A protein surface that mixes hydrophobic side chains, charged groups and exposed backbone poses a problem of fit: a binder must cover the nonpolar parts while providing partners for the polar groups it shields from water. Here that surface is a largely helical site on an RNase H type-1 domain-containing protein, and the binder is a nanobody.

Target sequence, possibly a single domain of the protein: MMATDVYVETSINAPQEKKRKWGYVLEAPGGRTVYQLGETTGTMHGITLQVLIKALRRYQKPSRITIHAADEWVMQMLLHQLPAWELNGFTNAKGEPIKYREDWEQLAKLVKIHTITIAPGRHAYSAWLQSEMEKMERGK

Starting nanobody: EVQLVESGGGLVQPGRSLTLSCAASGFTVSINPMGWYRQAPGKQRELVAAIYGDNTNYADSVKGRFTISRDNAKNSIYLQMNSLRPEDTALYYCAAKLTVQSPIYWGQGTQVTVSS

Co-folded model of the target and the binder:
């Protein structure tokens, strides 16, 4: 099973709910890529989660995937907190449903299908995705 | 090999107390999410309590009555069940989740029956 990479970006790094551009790149061994850009209203974390789910659903079979995303909170929660959420029914310390619960539930199912490694921070496609999202803005 | 072995179940009268124990092997309880689930006949398995690091979570139906705890030296978790009610009657399971990739590991269960 060859290693593959998913790269994720959003156009605005402020946390609050805004109309945001987003993009992902899937890179296979040998350097072949597919990508998608879009625009959706949501928080930075919410959009990052939704984009990750979209990207991971494109894989047709169990794969070895490294996820690259700048959203540190999403990456930390995926790595360290998601196992605990699966055990406690996706609730916080107060017993309330966690924020983005439905997205975290979907992501939990997807990461069970694949072998996942996390690489937080700026990545090889950061500059390219930002440039492509900026072109979308100019064409409007 | 990951193993979870529950003990401490039994038949008790309403209002009494029980302590369940779960001995873990194949991993370290202090650094992994763990919890107690229960399943009554004809019902879905439900969360009772969970522990991860210094954080605990409880189902609303047991808050104030049940306490989850951990003994790192014995590599075990416990469930102290006070003020037991007939609706607490169920098969109680110890559970652990080690990585995002792993299944939830389950023990065999220990029966708790609360009846007058």
């Amino acid at each position: 099973m060859m290693a593959t990479d998913v790269y994720v970006e959003t156009s605005i790094n402020a946390p609050q709910e805004k109309k945001r551009k987003w993009g992902y790149v899937l890179e296979a061994p040998g350097g072949r890529t597919v990508y998608q850009l879009g625009e959706t209203t949501g928080t930075m974390h919410g959009i990052t989660l939704q984009v990750l789910i979209k990207a991971l659903r494109r894989y047709q079979k169990p794969s070895r995937i490294t996820i690259h995303a700048a959203d540190e909170w999403v990456m930390q929660m995926l790595l360290h907190q998601l196992p605990a959420w699966e055990l406690n029914g996706f609730t916080n310390a107060k017993g309330e449903p966690i924020k983005y619960r439905e997205d975290w539930e979907q992501l939990a199912k997807l990461v069970k299908i694949h072998t996942i490694t996390i690489a937080p921070g700026r990545h090889a496609y950061s500059a390219w995705l930002q440039s492509e999202m900026e072109k979308m803005e100019r064409g409007k | 090999e990951v193993q979870l072995v529950e003990s401490g179940g039994g038949l008790v009268q309403p209002g009494r107390s029980l302590t369940l124990s779960c001995a873990a092997s194949g991993f370290t309880v202090s650094i992994n999410p763990m919890g107690w689930y229960r399943q009554a006949p004809g019902k879905q398995r439900e969360l009772v309590a969970a522990i991860y690091g210094d954080n605990t979570n409880y189902a609303d139906s047991v808050k104030g009555r049940f306490t989850i705890s951990r003994d790192n030296a014995k590599n075990s978790i416990y469930l102290q069940m006070n003020s037991l009610r007939p609706e607490d009657t169920a098969l109680y399971y110890c559970a652990a989740k080690l990585t995002v990739q792993s299944p939830i590991y389950w023990g065999q269960g220990t029966q708790v029956t609360v009846s007058s």

All structures and outcomes described here are model predictions, and none comes from experiment. Residues are numbered sequentially along each chain, without an antibody numbering scheme.

At the start, the nanobody's three CDR loops and part of its framework gather around the target's helical stretch from P83 to N88. In the framework, Y37 and K63 hydrogen-bond to the backbone of target L87 and K94, respectively, and L47 rests against target N88. Each variant is made from, and compared with, the best design so far, called the baseline. Mutated positions always belong to the nanobody.

## Variant 1: position 33

The mutation is P to V at position 33, in CDR1, where proline lies against target P83 and A84. The calculation strongly disfavors it. No reliable complex emerges, so the cause is uncertain, but valine's branched side chain may fit poorly so close to the helix.

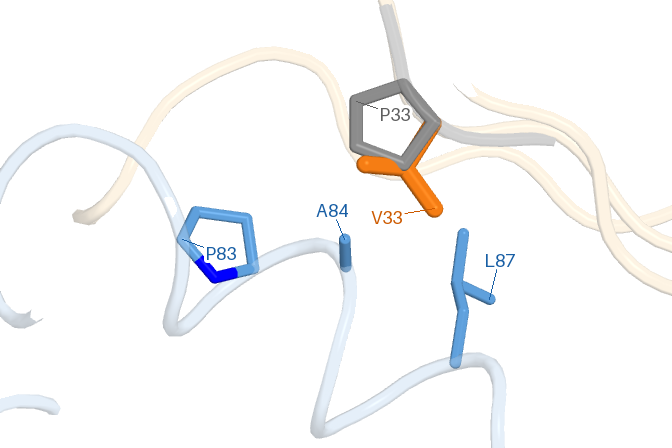
P to V at position 33, overlaid on the baseline pose, with the old side chain in gray, the new one in orange and target P83, A84 and L87 in blue. In every panel, a dashed line is a polar contact in that particular model; the description keeps to bonds found in a majority of the models.

## Variant 2: position 97

K to W at position 97 replaces a CDR3 lysine that contacts target P83, E86 and L87, forming a salt bridge with E86 near the like charge of target K112. Predicted affinity is far lower. The nanobody cannot be placed with confidence, plausibly because the indole both removes the charge pair and demands more room.

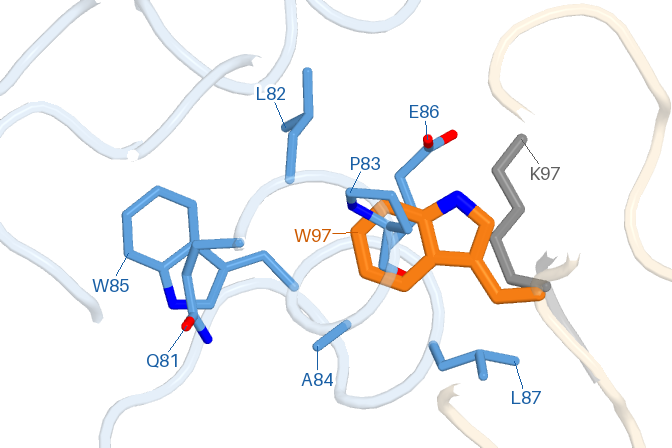
K to W at position 97, overlaid on the baseline pose beside target Q81 through L87.

## Variant 3: position 34

In CDR1, M to F at position 34 alters a residue that only grazes target L87. The score is essentially unchanged, and the baseline keeps methionine. Phenylalanine makes the same marginal contact, suggesting that this side chain contributes little to the interface.

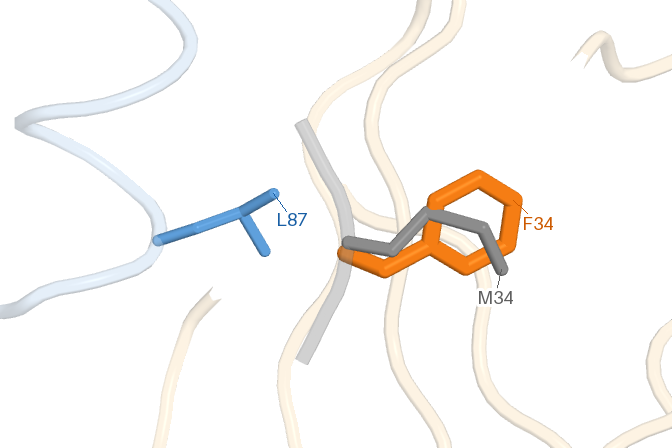
M to F at position 34, with target L87.

## Variant 4: position 52

Y to L at position 52 replaces a CDR2 tyrosine that hydrogen-bonds to the backbone of target H80 and rests on target A84. This variant is far inferior by the score and has no dependable binding geometry. Leucine offers neither a hydroxyl nor a flat ring, and either loss could be responsible.

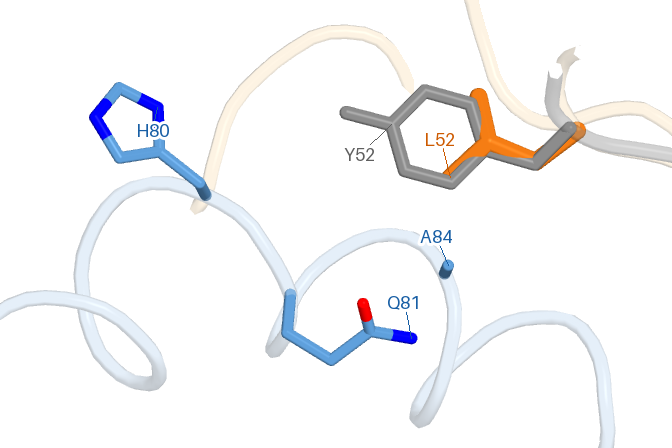
Y to L at position 52, with target H80, Q81 and A84.

## Variant 5: positions 33 and 104

P to Y at position 33 is combined with I to N at position 104. The proline contacts target P83 and A84, and the CDR3 isoleucine contacts target L87. The pair is heavily disfavored by the calculation, leaving the new contacts unresolved. Tyrosine may crowd the helix and asparagine may give up hydrophobic contact, but their effects cannot be separated.

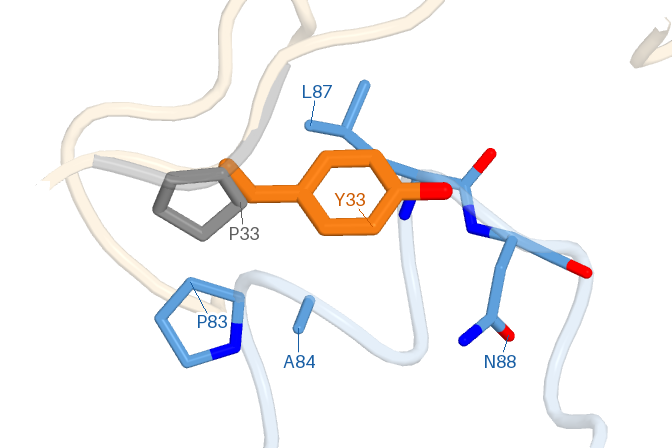
P to Y at position 33, overlaid on the baseline pose near target P83, A84, L87 and N88.

## Variant 6: positions 95 and 97

Within CDR3, A to L at position 95 accompanies K to F at position 97. The alanine skims target L87, while the lysine pairs with target E86. Predicted affinity is much lower, and no trustworthy pose results. Loss of the salt bridge is a likely contributor, although the bulkier leucine could also interfere.

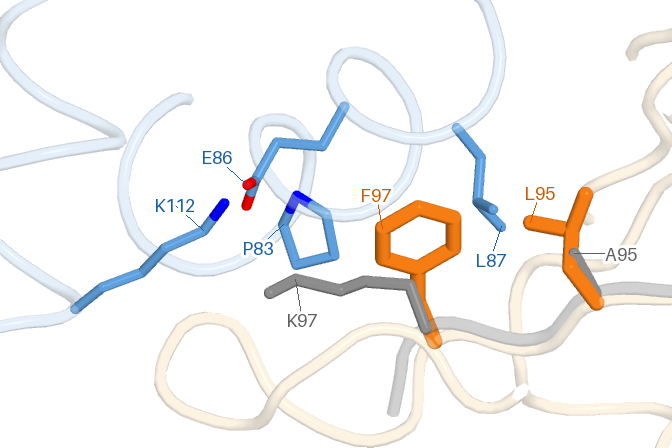
A to L at position 95 and K to F at position 97, overlaid on the baseline pose with target P83, E86, L87 and K112.

## Variant 7: positions 52 and 101

Y to L at position 52 returns alongside Q to L at position 101. The tyrosine engages target H80 and A84; the CDR3 glutamine hydrogen-bonds to the backbone of target H114 and lies against T115. By the score the variant is far inferior, and its placement is uncertain. Since the mutation at 52 is very damaging alone, little can be inferred about position 101.

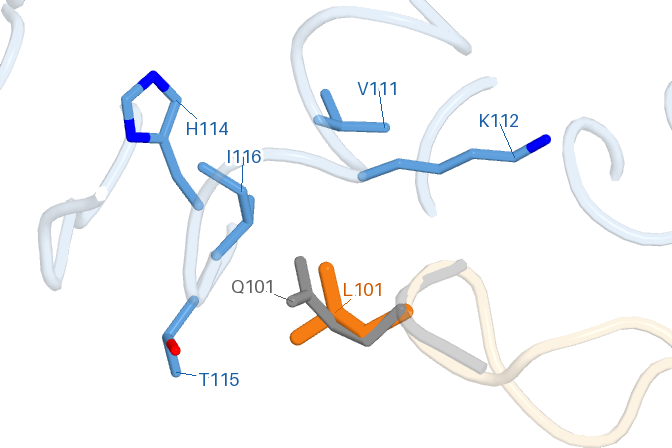
Q to L at position 101, with target V111, K112, H114, T115 and I116.

## Variant 8: position 97

K to R at position 97 keeps the positive charge of the lysine that bridges to target E86 and touches P83 and L87. The calculation disfavors it by a wide margin and yields no reliable complex. Charge alone therefore seems insufficient: the broad guanidinium group may not fit where lysine's slender chain and compact amine do.

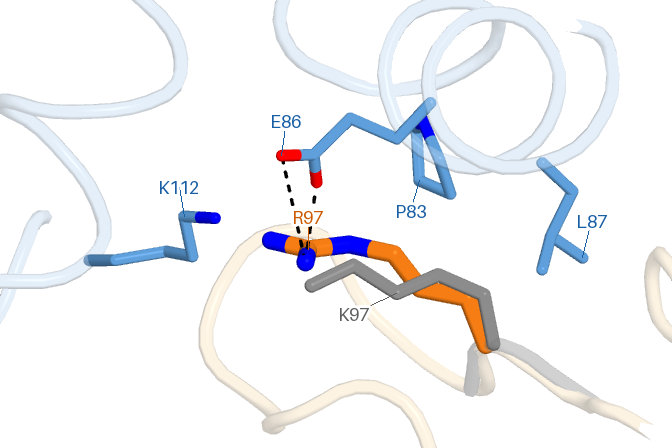
K to R at position 97, with target P83, E86, L87 and K112.

## Variant 9: position 102

S to T at position 102 adds a methyl group to a CDR3 residue with no persistent target contact. Predicted affinity is higher, and this variant becomes the baseline. Threonine makes no persistent contact either, so direct interactions do not explain the gain. Its branching might influence the shape of the loop.

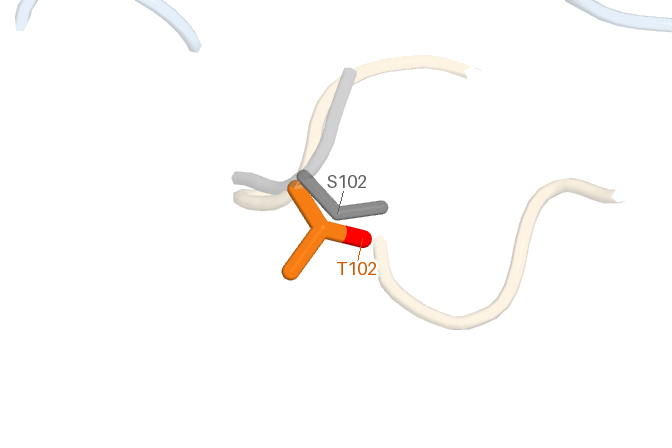
S to T at position 102, with no target residue near enough to be drawn.

## Variant 10: positions 33 and 100

P to V at position 33 is now paired with V to I at position 100, in CDR3. In the current baseline, the proline touches target P83, A84 and L87, and the valine touches target L82, P83 and V111. The combination is strongly disfavored by the calculation, with no dependable pose. Valine at 33 could account for this alone, leaving the effect of isoleucine unknown.

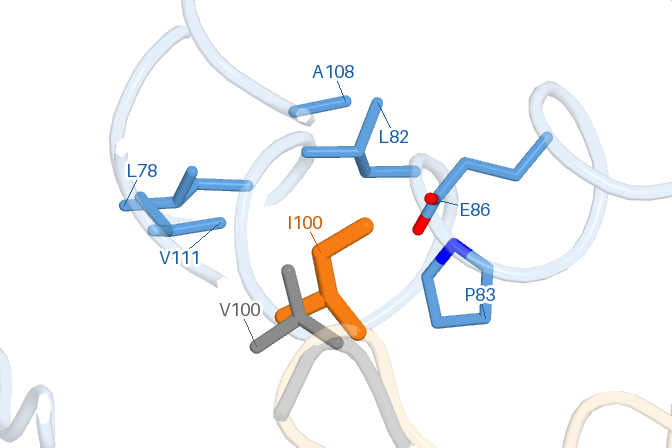
V to I at position 100, overlaid on the baseline pose among target L78, L82, P83 and V111.

## Variant 11: position 104

I to W at position 104 enlarges the side chain that rests on target L87. The result is a far lower predicted affinity. The new contacts cannot be assigned, but the indole may be too large for a space that suits a medium-sized aliphatic residue.

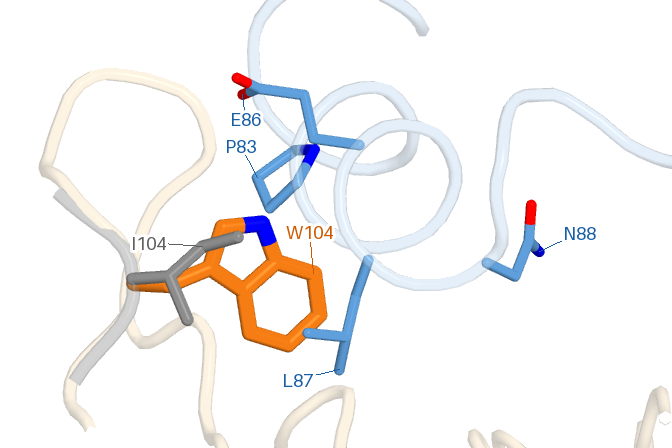
I to W at position 104, overlaid on the baseline pose with target P83, E86, L87 and N88.

## Variant 12: positions 28 and 33

CDR1 receives T to S at position 28 and P to A at position 33. The threonine has no lasting target contact, whereas the proline meets target P83, A84 and L87. The variant is superior by the score, and both mutations enter the baseline.

Alanine retains target A84 and L87 but loses P83, serine makes no lasting contact, and nanobody A50 loses its packing against target N88. These changes do not explain the improvement. A small residue at 33 may ease the fit where valine does not, although neither mutation is tested alone.

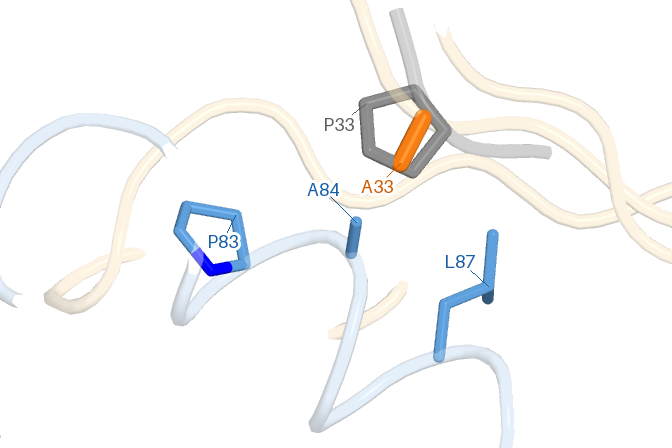
P to A at position 33, with target P83, A84 and L87.

## Variant 13: positions 97 and 101

K to L at position 97 comes with Q to S at position 101. The lysine still pairs with target E86, while the glutamine now only brushes target V111 and H114 through I116. Predicted affinity is much lower, and the binding geometry is unresolved. Leucine cannot form the salt bridge, which probably matters, though a cost from serine cannot be excluded.

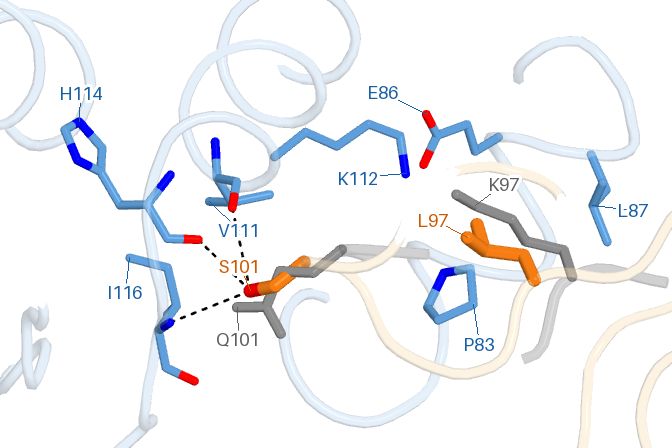
K to L at position 97 and Q to S at position 101, with target residues including E86, L87, V111 and H114.

## Variant 14: position 95

A to T at position 95 modifies a residue in glancing contact with target L87. The calculation shows no clear preference, so alanine stays. Threonine is just as peripheral, and its added hydroxyl and methyl groups appear to be tolerated without finding a useful partner.

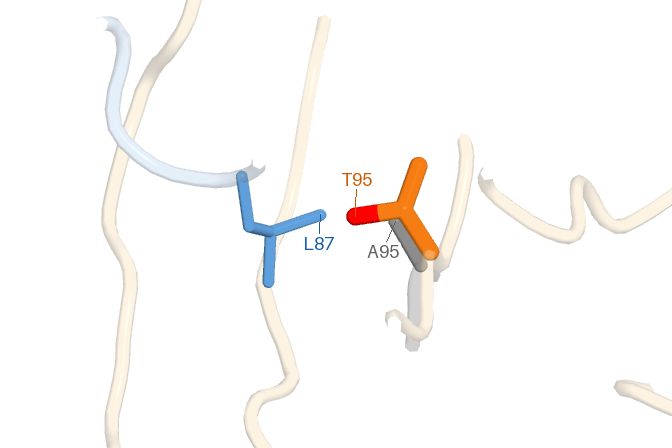
A to T at position 95, with target L87.

## Variant 15: position 99

T to V at position 99 exchanges a hydroxyl for a methyl on a CDR3 residue that lightly touches target P83. The variant is inferior by the score and is set aside. Valine touches P83 just as lightly, so the contacts offer no explanation; the hydroxyl may help through solvation or loop structure.

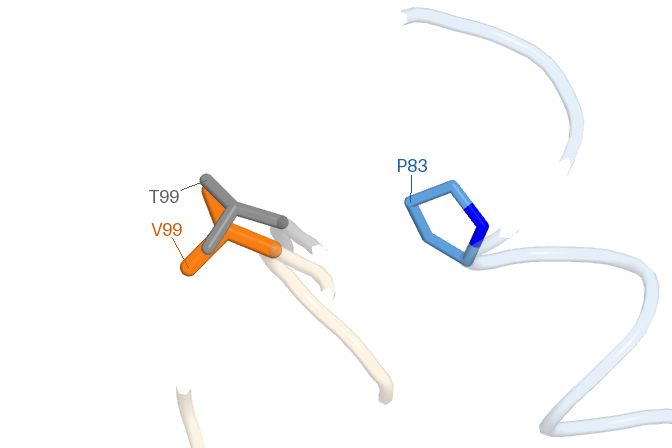
T to V at position 99, with target P83.

## Variant 16: position 97

K to Y at position 97 puts a phenol in place of the lysine that lies along target P83 and L87 and pairs with E86. The calculation strongly disfavors the mutation and gives no reliable placement. A hydroxyl on a rigid ring apparently cannot substitute for a charged amine on a flexible chain.

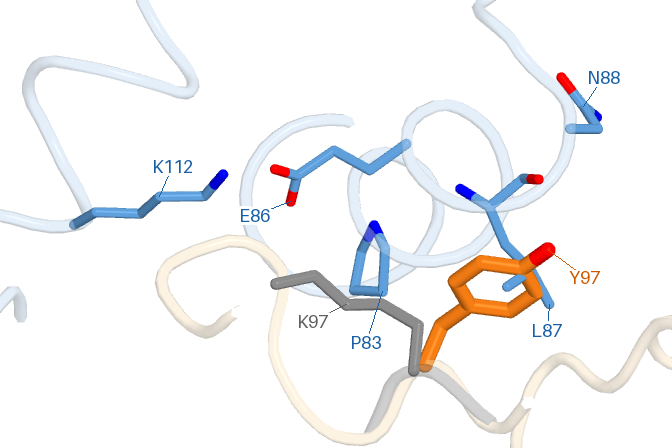
K to Y at position 97, overlaid on the baseline pose with target P83, E86, L87, N88 and K112.

## Variant 17: position 100

V to F at position 100 introduces an aromatic ring where valine contacts target L82, P83 and V111. Predicted affinity is higher, and the mutation is carried forward.

Phenylalanine keeps those contacts and also reaches target L78, L79, I116 and I118, so the gain probably comes from covering more of a hydrophobic patch between helices and strand. Nanobody Q101 gains a hydrogen bond to the backbone of target V111. Meanwhile, nanobody A33 loses contact with target L87, and nanobody K63 loses its bond to the backbone of target K94.

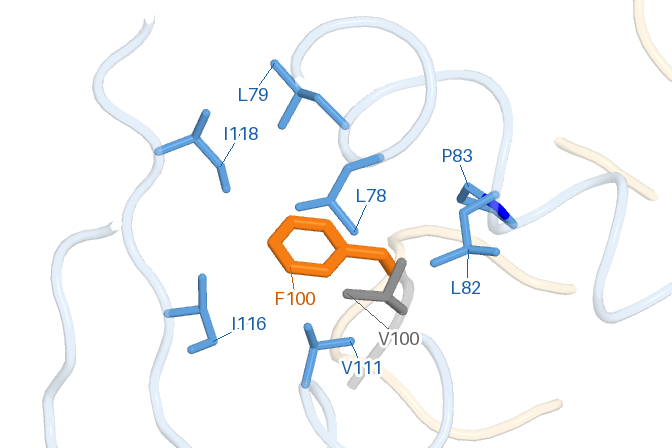
V to F at position 100, with target L78, L79, L82, P83, V111, I116 and I118.

## The resulting design

Variant 17 is the best design overall, combining T to S at position 28, P to A at position 33, V to F at position 100 and S to T at position 102. It is far superior to the starting nanobody by the score, and its interface is predicted with moderate confidence.

Final nanobody: EVQLVESGGGLVQPGRSLTLSCAASGFSVSINAMGWYRQAPGKQRELVAAIYGDNTNYADSVKGRFTISRDNAKNSIYLQMNSLRPEDTALYYCAAKLTFQTPIYWGQGTQVTVSS

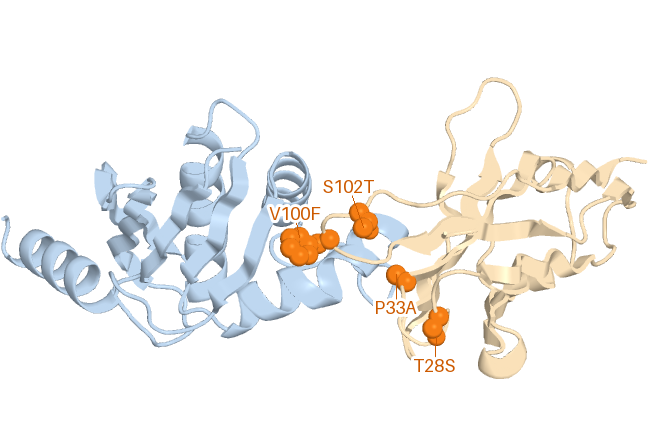
The final complex, with the target in pale blue, the nanobody in pale orange and side chains that differ from the start as orange spheres.

Against this target, the predictions favor a large hydrophobic side chain, here phenylalanine, at binder position 100 to cover the patch around target L78, L82, V111 and I116. They favor lysine specifically at 97, opposite target E86, and tyrosine over leucine at 52, where it reaches the backbone of target H80. Compact residues suit the helix face: alanine at 33 beside target A84, and isoleucine at 104 beside target L87.

Polar contacts complete the modelled interface. Binder Q101 bonds to the backbone of target V111, H114 and I116, binder Y37 to that of target L87, and binder N57 to target N88 and the backbone of N92. Binder L47 and A50 also rest against target N88 in the final model, although none of these supporting positions is tested alone.

The predictions argue against replacing binder K97, even with arginine, and against leucine at 52, valine at 33 or 99, and tryptophan at 104. They favor added bulk where there is more nonpolar target surface to cover, as at position 100, while the close fit along the helix is preserved.